Mutational study of a minibinder against a MEKHLA domain

A surface that mixes hydrocarbon with both kinds of charge is hard to recognize: a partner must cover the greasy patches while compensating polar groups for the water they lose. The site on this MEKHLA domain-containing protein, from an unclassified Endozoicomonas, poses that problem across a helix and neighboring strands. The structures and outcomes below all come from a predictive model, not from measurement, and real binding may differ.

Target: MISPQDPFLQQQGLLMANSYHTLRGQLLCGLPLNDSELGKKLYEHPSVILSHGTESDPVFCYGNLSAQSLFEMDWNTLTQMPSRHSAEQLNREERDRLLKIVSESGYIKNYSGIRVSSTGRRFLIEQAVVWNLYDEEDKYRGQAAKFNDWTFL

Starting 70-residue minibinder: GYVRVEERVDEARFERRRAAVREALLRVEDEPGIRFSVEFFQVDEDSPLPFFVVLQGRGARPVIAEVLRQ

Predicted complex (target, then binder):
């Protein structure tokens, strides 16, 4: 179990929040970019926040407490799961098309899709934002998603 | 069946279609032979953007026809 004060949460939180601000001109969850507790506040935020790395079959590297609760997984399980396992399957062509659009646009909003928890519970996420992560050298570091609306199916 | 819809819509129509998809999914109640994969999104804050919906399974066509009437 990761501690809310773990340095990774601040490091990843800054990556997500700075990228969000650069791409959208808005503060992620309304939090100032210089907040020394940004990582903890994102981790404990009621919105679901997830991110994955740059592997060809990306694996989650972050999920806040709300994500862990909704997907019914602890941190260790969630951060070992390929991101494609959280979704009902689209065919390969449609998934590749979606990934290309996000990659080229930098972000998307009003995203909706069906997700599945570890116990098989299906839910429709709504009004999600998905955005690319770039570090200080503009190197691509993966993608993040944030949403606070879902409907169990 | 397999149905894919791509079209550019304004924000008001996007919202109506999003709501219609949500209501349709709740009505099917896991009936045998009806399954959905659904994705839709908007790329830009201020412009009409592609509305993408992918539905698959037996019964998908009547559902998408209702959604597109919005």
């Amino acid at each position: 179990m990761i501690s809310p004060q773990d340095p990774f949460l601040q490091q990843q939180g800054l990556l997500m929040a700075n990228s969000y601000h650069t791409l959208r001109g808005q503060l992620l969850c309304g939090l100032p970019l210089n907040d020394s507790e940004l990582g903890k506040k994102l981790y404990e935020h009621p919105s679901v926040i997830l991110s994955h790395g740059t592997e060809s079959d990306p694996v989650f590297c972050y999920g806040n407490l709300s994500a862990q609760s909704l997907f019914e997984m602890d941190w260790n399980t969630l951060t070992q799961m390929p991101s494609r396992h959280s979704a009902e399957q689209l065919n390969r062509e449609e998934r590749d098309r979606l990934l290309k659009i996000v990659s080229e646009s930098g972000y998307i909003k009003n995203y909706s899709g069906i997700r599945v928890s570890s116990t098989g519970r299906r839910f429709l996420i709504e009004q999600a934002v998905v955005w690319n992560l770039y570090d200080e050298e503009d190197k691509y570091r993966g993608q993040a998603a944030k949403f606070n609306d879902w409907t169990f199916l | 069946g397999y149905v894919r819809v791509e079209e550019r819509v304004d924000e008001a129509r996007f919202e109506r279609r999003r709501a219609a998809v949500r209501e349709a999914l709740l009505r099917v109640e896991d009936e045998p032979g009806i399954r959905f994969s659904v994705e839709f999104f908007q790329v830009d804050e201020d412009s009409p953007l592609p509305f993408f919906v992918v539905l698959q399974g037996r019964g998908a066509r009547p559902v998408i026809a209702e959604v597109l009437r919005q």

At the outset, the binder's second strand makes backbone hydrogen bonds to target K109 and S112. Its first helix lies over target I114 and L124, and its first and third strands meet the target helix around E94. Each variant is made from the running best and compared with it.

1. With F to M at binder position 40, predicted affinity rises. Both residues, on the second strand, rest against target S112 and pair with its backbone. Elsewhere, binder R18, R35 and Q42 gain contact with target E126, R122 and N110, respectively, while binder R22 loses its hydrogen bond to target T151. Flexible methionine may let the surfaces settle together more easily. M40 is carried forward.

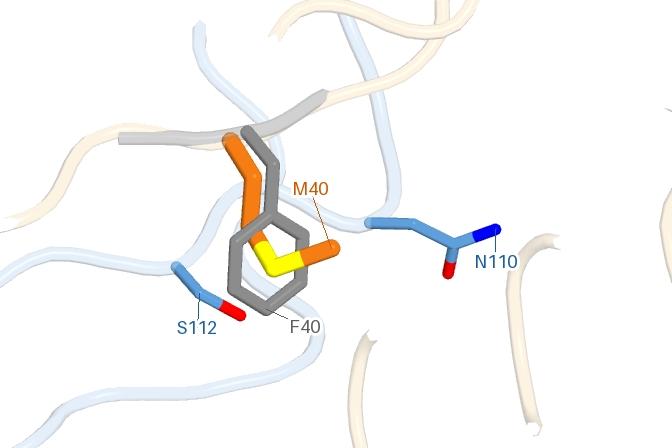
F to M at position 40 near target N110 and S112, with the old side chain gray, the new one orange and target residues blue. These views use one predicted model apiece and draw its polar contacts as dashes; only those that persist from model to model count as bonds in the text.

2. Changing F to M at position 14 is computed to be strongly unfavorable. The phenylalanine, in the binder's first helix, lies against target N110, and without it the model cannot place the binder reliably. A broad, rigid ring may provide support here that methionine cannot.

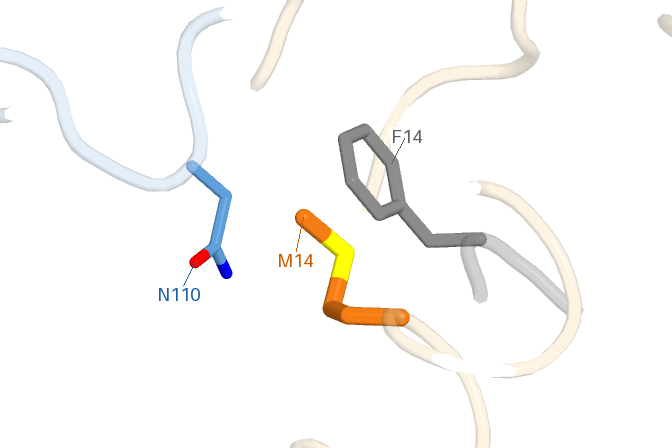
F to M at position 14 beside target N110, with the variant laid onto the earlier design's pose.

3. When R becomes K at position 18, the modelled interaction gets weaker. This helix residue trades a salt bridge with target E126 for a hydrogen bond to target N110, and binder R35 and V38 lose contact with target R122 and I114. Lysine keeps the charge, so arginine's reach and broad guanidinium group probably matter.

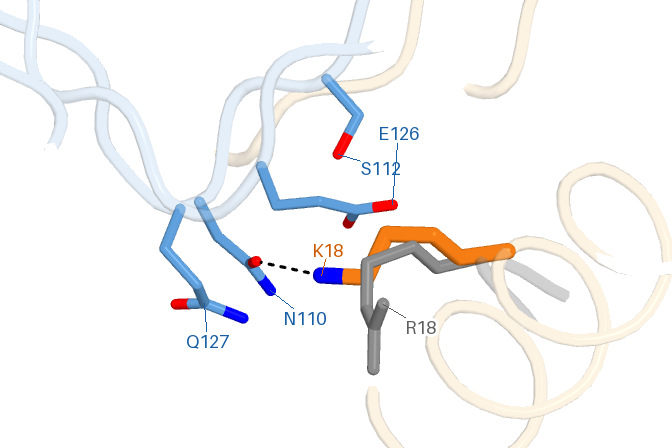
R to K at position 18, with target N110, S112, E126 and Q127.

4. The mutation L to K at position 25 makes predicted affinity fall sharply. Leucine extends from the binder helix onto target I114 and L124, whereas the lysine variant has no dependable docked arrangement. Losing a fitted hydrophobic side chain is the likely cause, perhaps compounded by the cost of burying a charge.

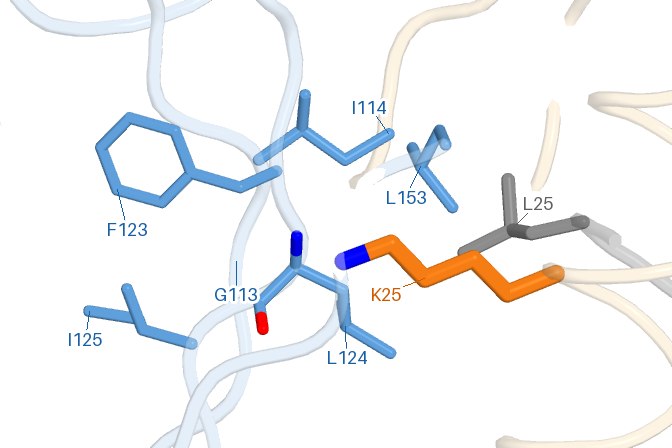
L to K at position 25 near target I114 and L124, with the variant laid onto the earlier design's pose.

5. After V to I at position 54, predicted affinity is essentially unchanged. Either branched side chain on the third strand touches target L90 and E94, so the extra carbon seems to be accommodated without benefit. The running best keeps valine.

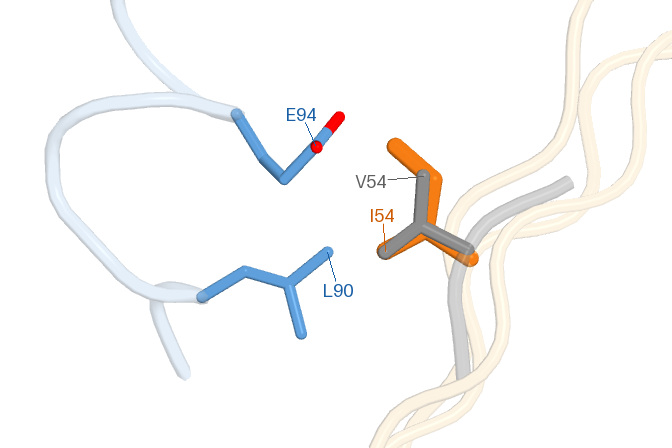
V to I at position 54, facing target L90 and E94.

6. Replacing F with D at position 36 is computed to be unfavorable. This second-strand phenylalanine only grazes target E88, I114 and R122. The aspartate variant has a backbone hydrogen bond to R122 and new contacts with the target helix, but binder R18 and V54 part from target E126 and L90. Since the ring has so little direct contact, it may serve mainly to support the binder's fold.

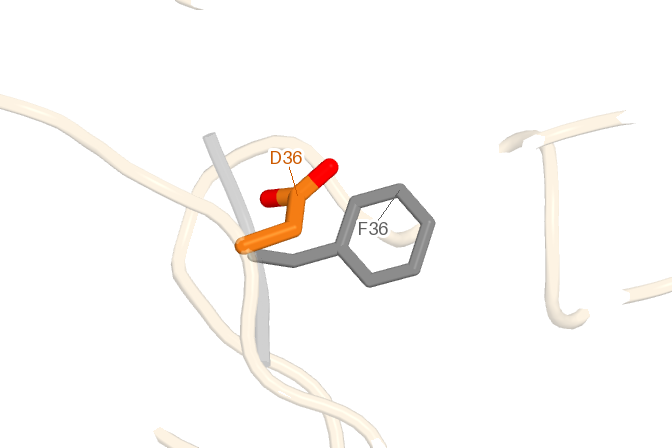
F to D at position 36, with no target residue close enough to be drawn.

7. With F to P at position 52, the modelled interaction weakens. The third strand loses its contact with target I101, and binder Y2 and R4 lose their polar links to target E94, although hydrogen bonds appear to target R97 and T151. Proline lacks both the ring's reach and a backbone NH, so it may distort the sheet as well as uncover a hydrophobic spot.

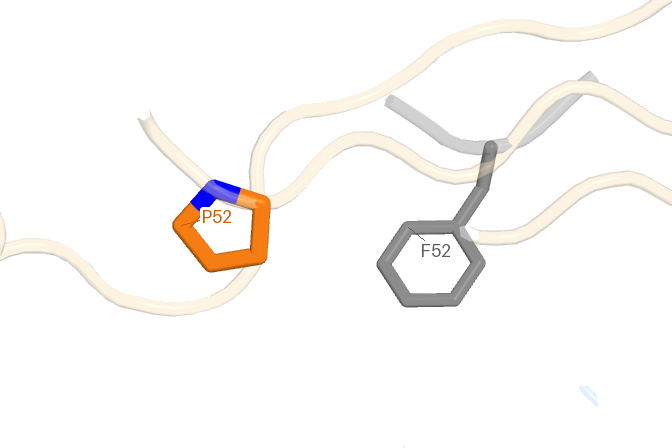
F to P at position 52, with the old binder laid onto the new pose and no target residue near enough to draw.

8. For V to D at position 38, predicted affinity drops steeply. Valine on the second strand sits against target I114, and with aspartate the placement of the binder becomes uncertain. A carboxylate is probably costly to dehydrate beside that hydrocarbon, and aspartate also suits strands less well.

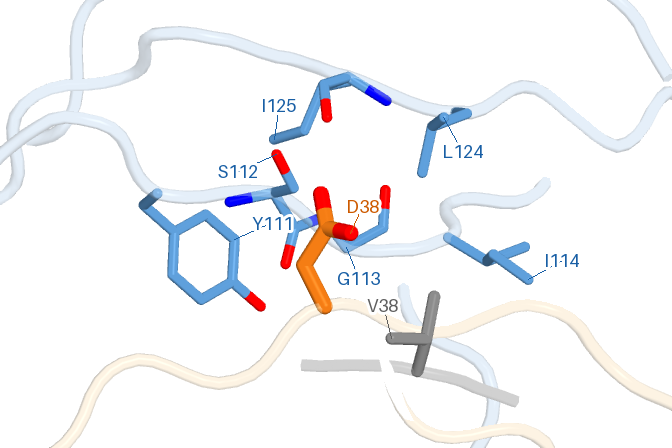
V to D at position 38 near target I114 and L124, with the variant laid onto the earlier design's pose.

9. Mutating L to G at position 25 is computed to be highly unfavorable. The side chain that covered target I114 and L124 is gone, and again no convincing complex emerges. Glycine may also loosen the helix, but together with the lysine variant it suggests a need for hydrophobic bulk, beyond merely avoiding charge.

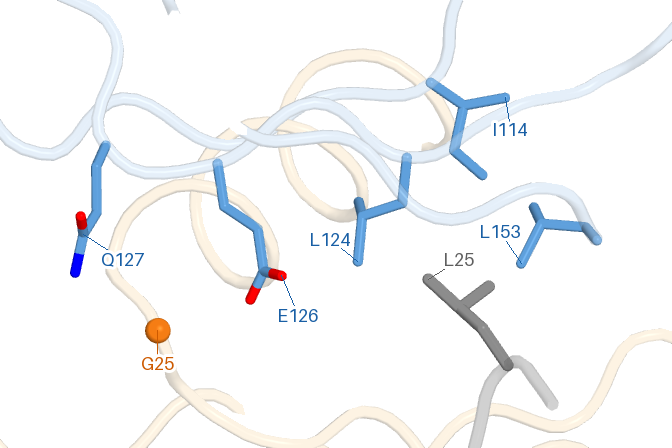
L to G at position 25 near target I114 and L124, with the variant laid onto the earlier design's pose.

10. The modelled interaction gets much weaker with E to P at position 6. In the running best this first-strand glutamate only brushes target R97, and proline has no lasting target contact. Binder R18, V38 and Q42 lose contacts, though R22 regains its hydrogen bond to target T151. So slight a local contact hardly explains the outcome, and proline may instead be disturbing the binder's sheet.

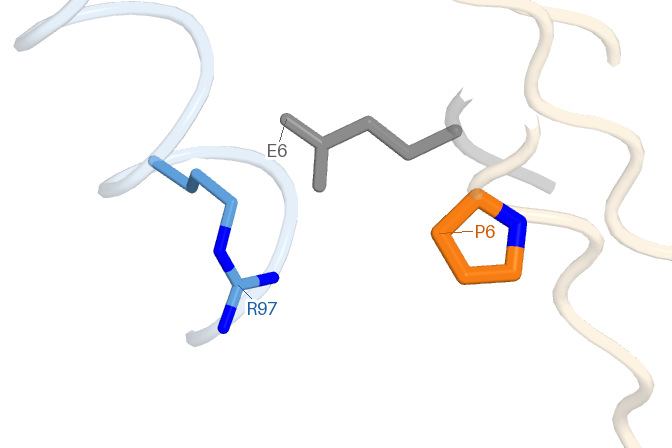
E to P at position 6, near target R97.

11. Predicted affinity falls a long way when E becomes Y at position 39. The second-strand glutamate lies against target L90 and Y111 and hydrogen bonds to the latter, while tyrosine merely skims target Y111 and S112. Binder R4, R18 and M40 also lose contacts. The ring, larger and uncharged, appears unable to stand in for the carboxylate.

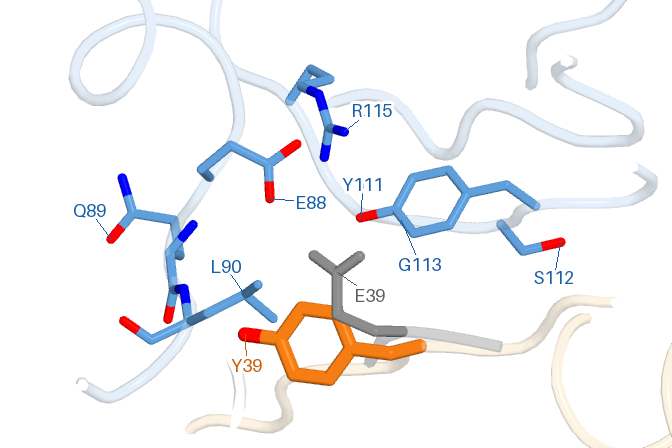
E to Y at position 39, with target residues including L90, Y111 and R115.

12. The change of L to F at position 26 is computed to be very unfavorable. Leucine in the binder helix touches target T151, but phenylalanine leaves the model without a trustworthy binding mode. Both are hydrophobic, which points to size or shape as the difficulty.

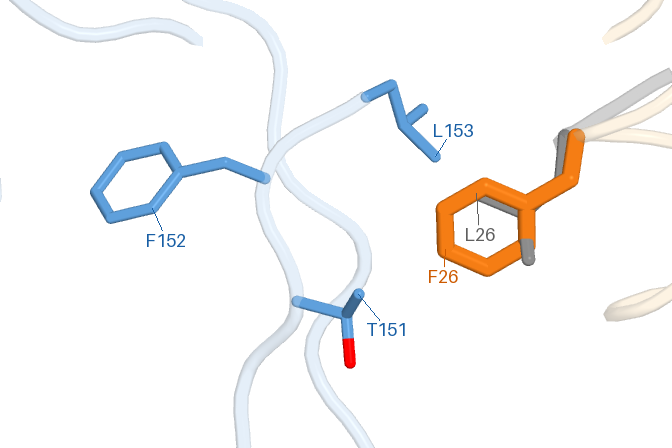
L to F at position 26, beside target T151, F152 and L153.

13. With E to D at position 15, predicted affinity rises sharply. Neither helix residue has a persistent target contact. Elsewhere, binder E29 meets target R122 and binder S37 hydrogen bonds to target N91, while binder Y2 and R4 lose contacts with target E94. The shorter side chain may shift how the binder sits, but the contacts do not explain a gain this large. D15 joins M40 in the running best.

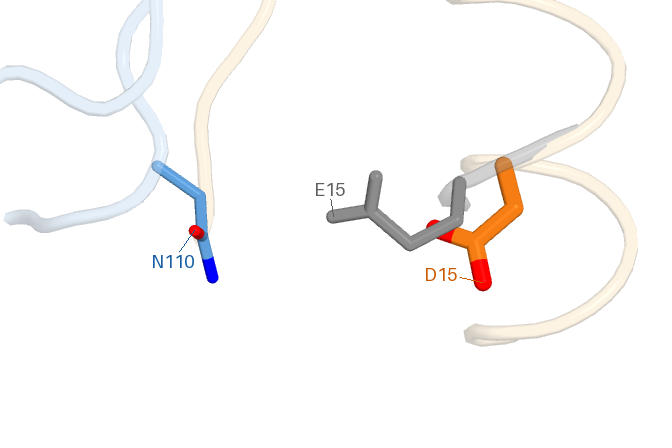
E to D at position 15, with target N110.

14. On changing F to I at position 41, the modelled interaction becomes far weaker. Both second-strand residues touch target L98, I101, I108 and Y111. Binder Q42 loses some contact with target K109, while binder R18 and L26 gain contacts, so the pattern alone does not account for the decline. Phenylalanine presumably fills this hydrophobic pocket more completely than the smaller isoleucine.

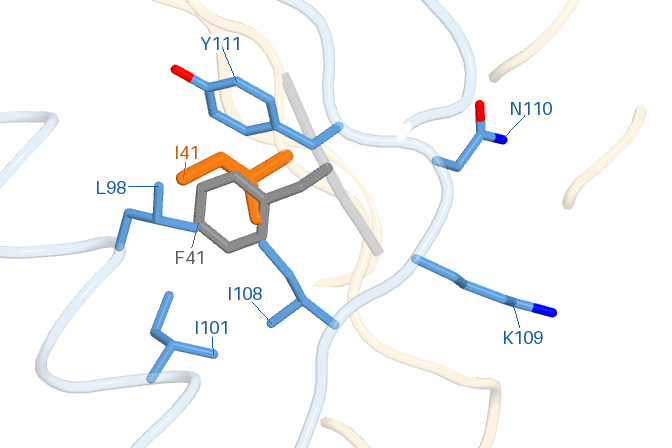
F to I at position 41, among target L98, I101, I108 and Y111.

15. The mutation Q to E at position 42 is computed to be about neutral. Either second-strand residue pairs with the backbone of target K109, rests against that residue and hydrogen bonds to target N110. The added charge forms no salt bridge despite the nearby lysine, and glutamine stays.

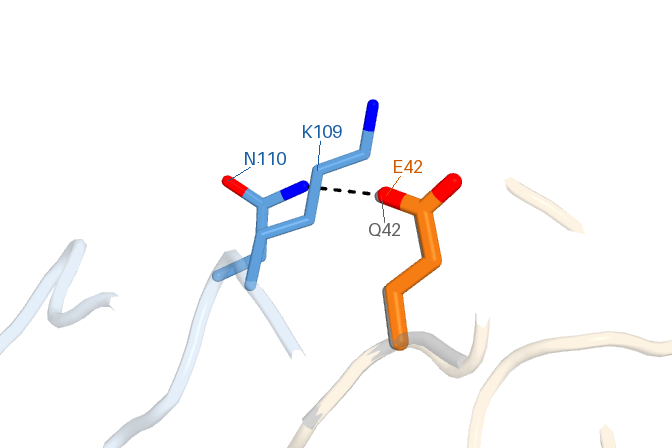
Q to E at position 42, beside target K109 and N110.

16. When Q becomes Y at position 56, the modelled interaction gets stronger. This third-strand residue keeps its hydrogen bond to target N91 and now also lies across target L90, N91 and E94. Binder R4 regains contact with E94, although some contacts with target R122 and L153 lapse. Tyrosine probably helps by covering more of the target helix while still supplying a polar group. Y56 is carried forward.

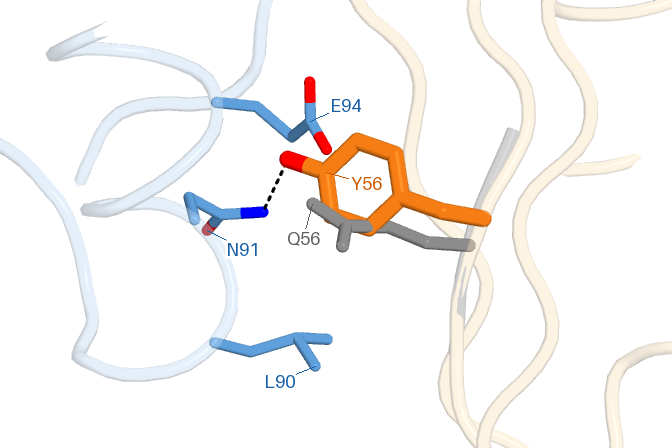
Q to Y at position 56, facing target L90, N91 and E94.

17. With E to Q at position 39, predicted affinity falls markedly. In the running best, the glutamate now forms a salt bridge with target R115 as well as its hydrogen bond to target Y111. Glutamine keeps that hydrogen bond and touches target L90 and L98, but loses the salt bridge, and hydrogen bonds to target T151 and N91 disappear elsewhere. As tyrosine also fares poorly and glutamine nearly matches glutamate in shape, negative charge seems to be the requirement.

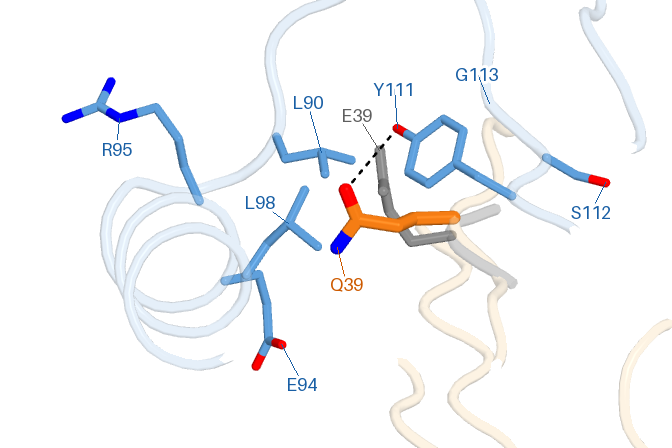
E to Q at position 39, with target residues including L90, E94, L98 and Y111.

18. Introducing Q to E at position 42, now alongside Y56, leaves the modelled interaction much as it was. The contacts with target K109 and N110 again persist, suggesting that they do not depend on this side chain's charge. The running best retains glutamine.

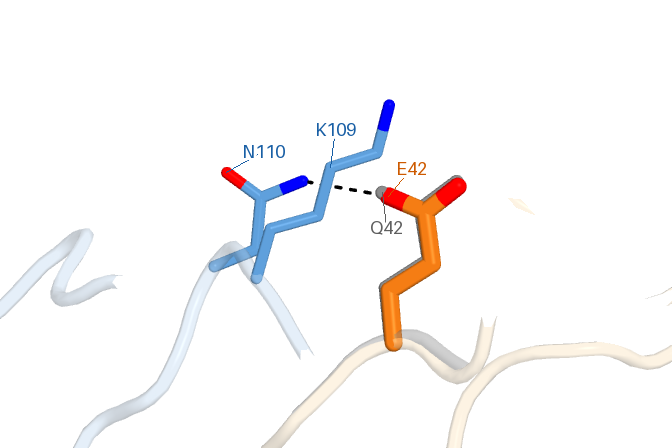
Q to E at position 42, with target K109 and N110.

The best design overall combines F to M at position 40, E to D at position 15 and Q to Y at position 56. Its interface is modelled with confidence, and its predicted affinity is far above that of the starting design.

Final sequence: GYVRVEERVDEARFDRRRAAVREALLRVEDEPGIRFSVEMFQVDEDSPLPFFVVLYGRGARPVIAEVLRQ

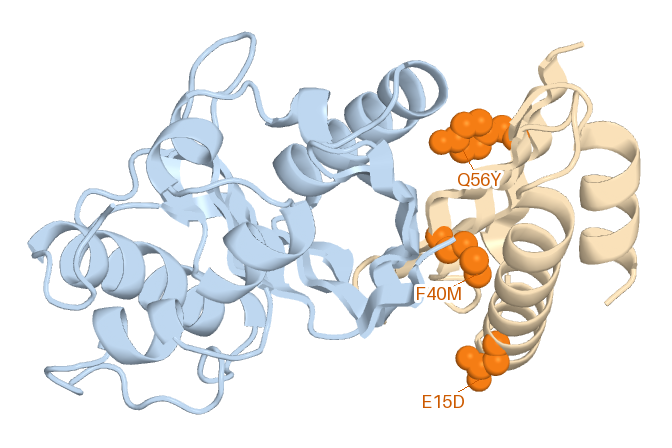
The whole final complex, with the target pale blue, the binder pale orange and side chains that differ from the start as orange spheres.

For this target, the predictions favor a binder strand whose positions 40 and 42 pair with the backbone of target S112 and K109, with methionine preferred to phenylalanine at 40 and either glutamine or glutamate at 42. That strand should present phenylalanine at 41 to the pocket of target L98, I101, I108 and Y111, a carboxylate at 39 to target Y111 and R115, and valine rather than an acid at 38.

On the binder helix, they favor leucine at 25 over target I114 and L124, leucine at 26, phenylalanine at 14 beside target N110, arginine at 18 and, for unclear reasons, aspartate at 15. Against the target helix, tyrosine at 56 offers both surface coverage and a hydrogen bond, while 54 accepts valine or isoleucine. The changes computed to be costly are proline at strand positions 6 and 52, charge or lost bulk at hydrophobic positions such as 25, 36 and 38, a ring at 26, a smaller side chain at 41, and a neutral residue at 39.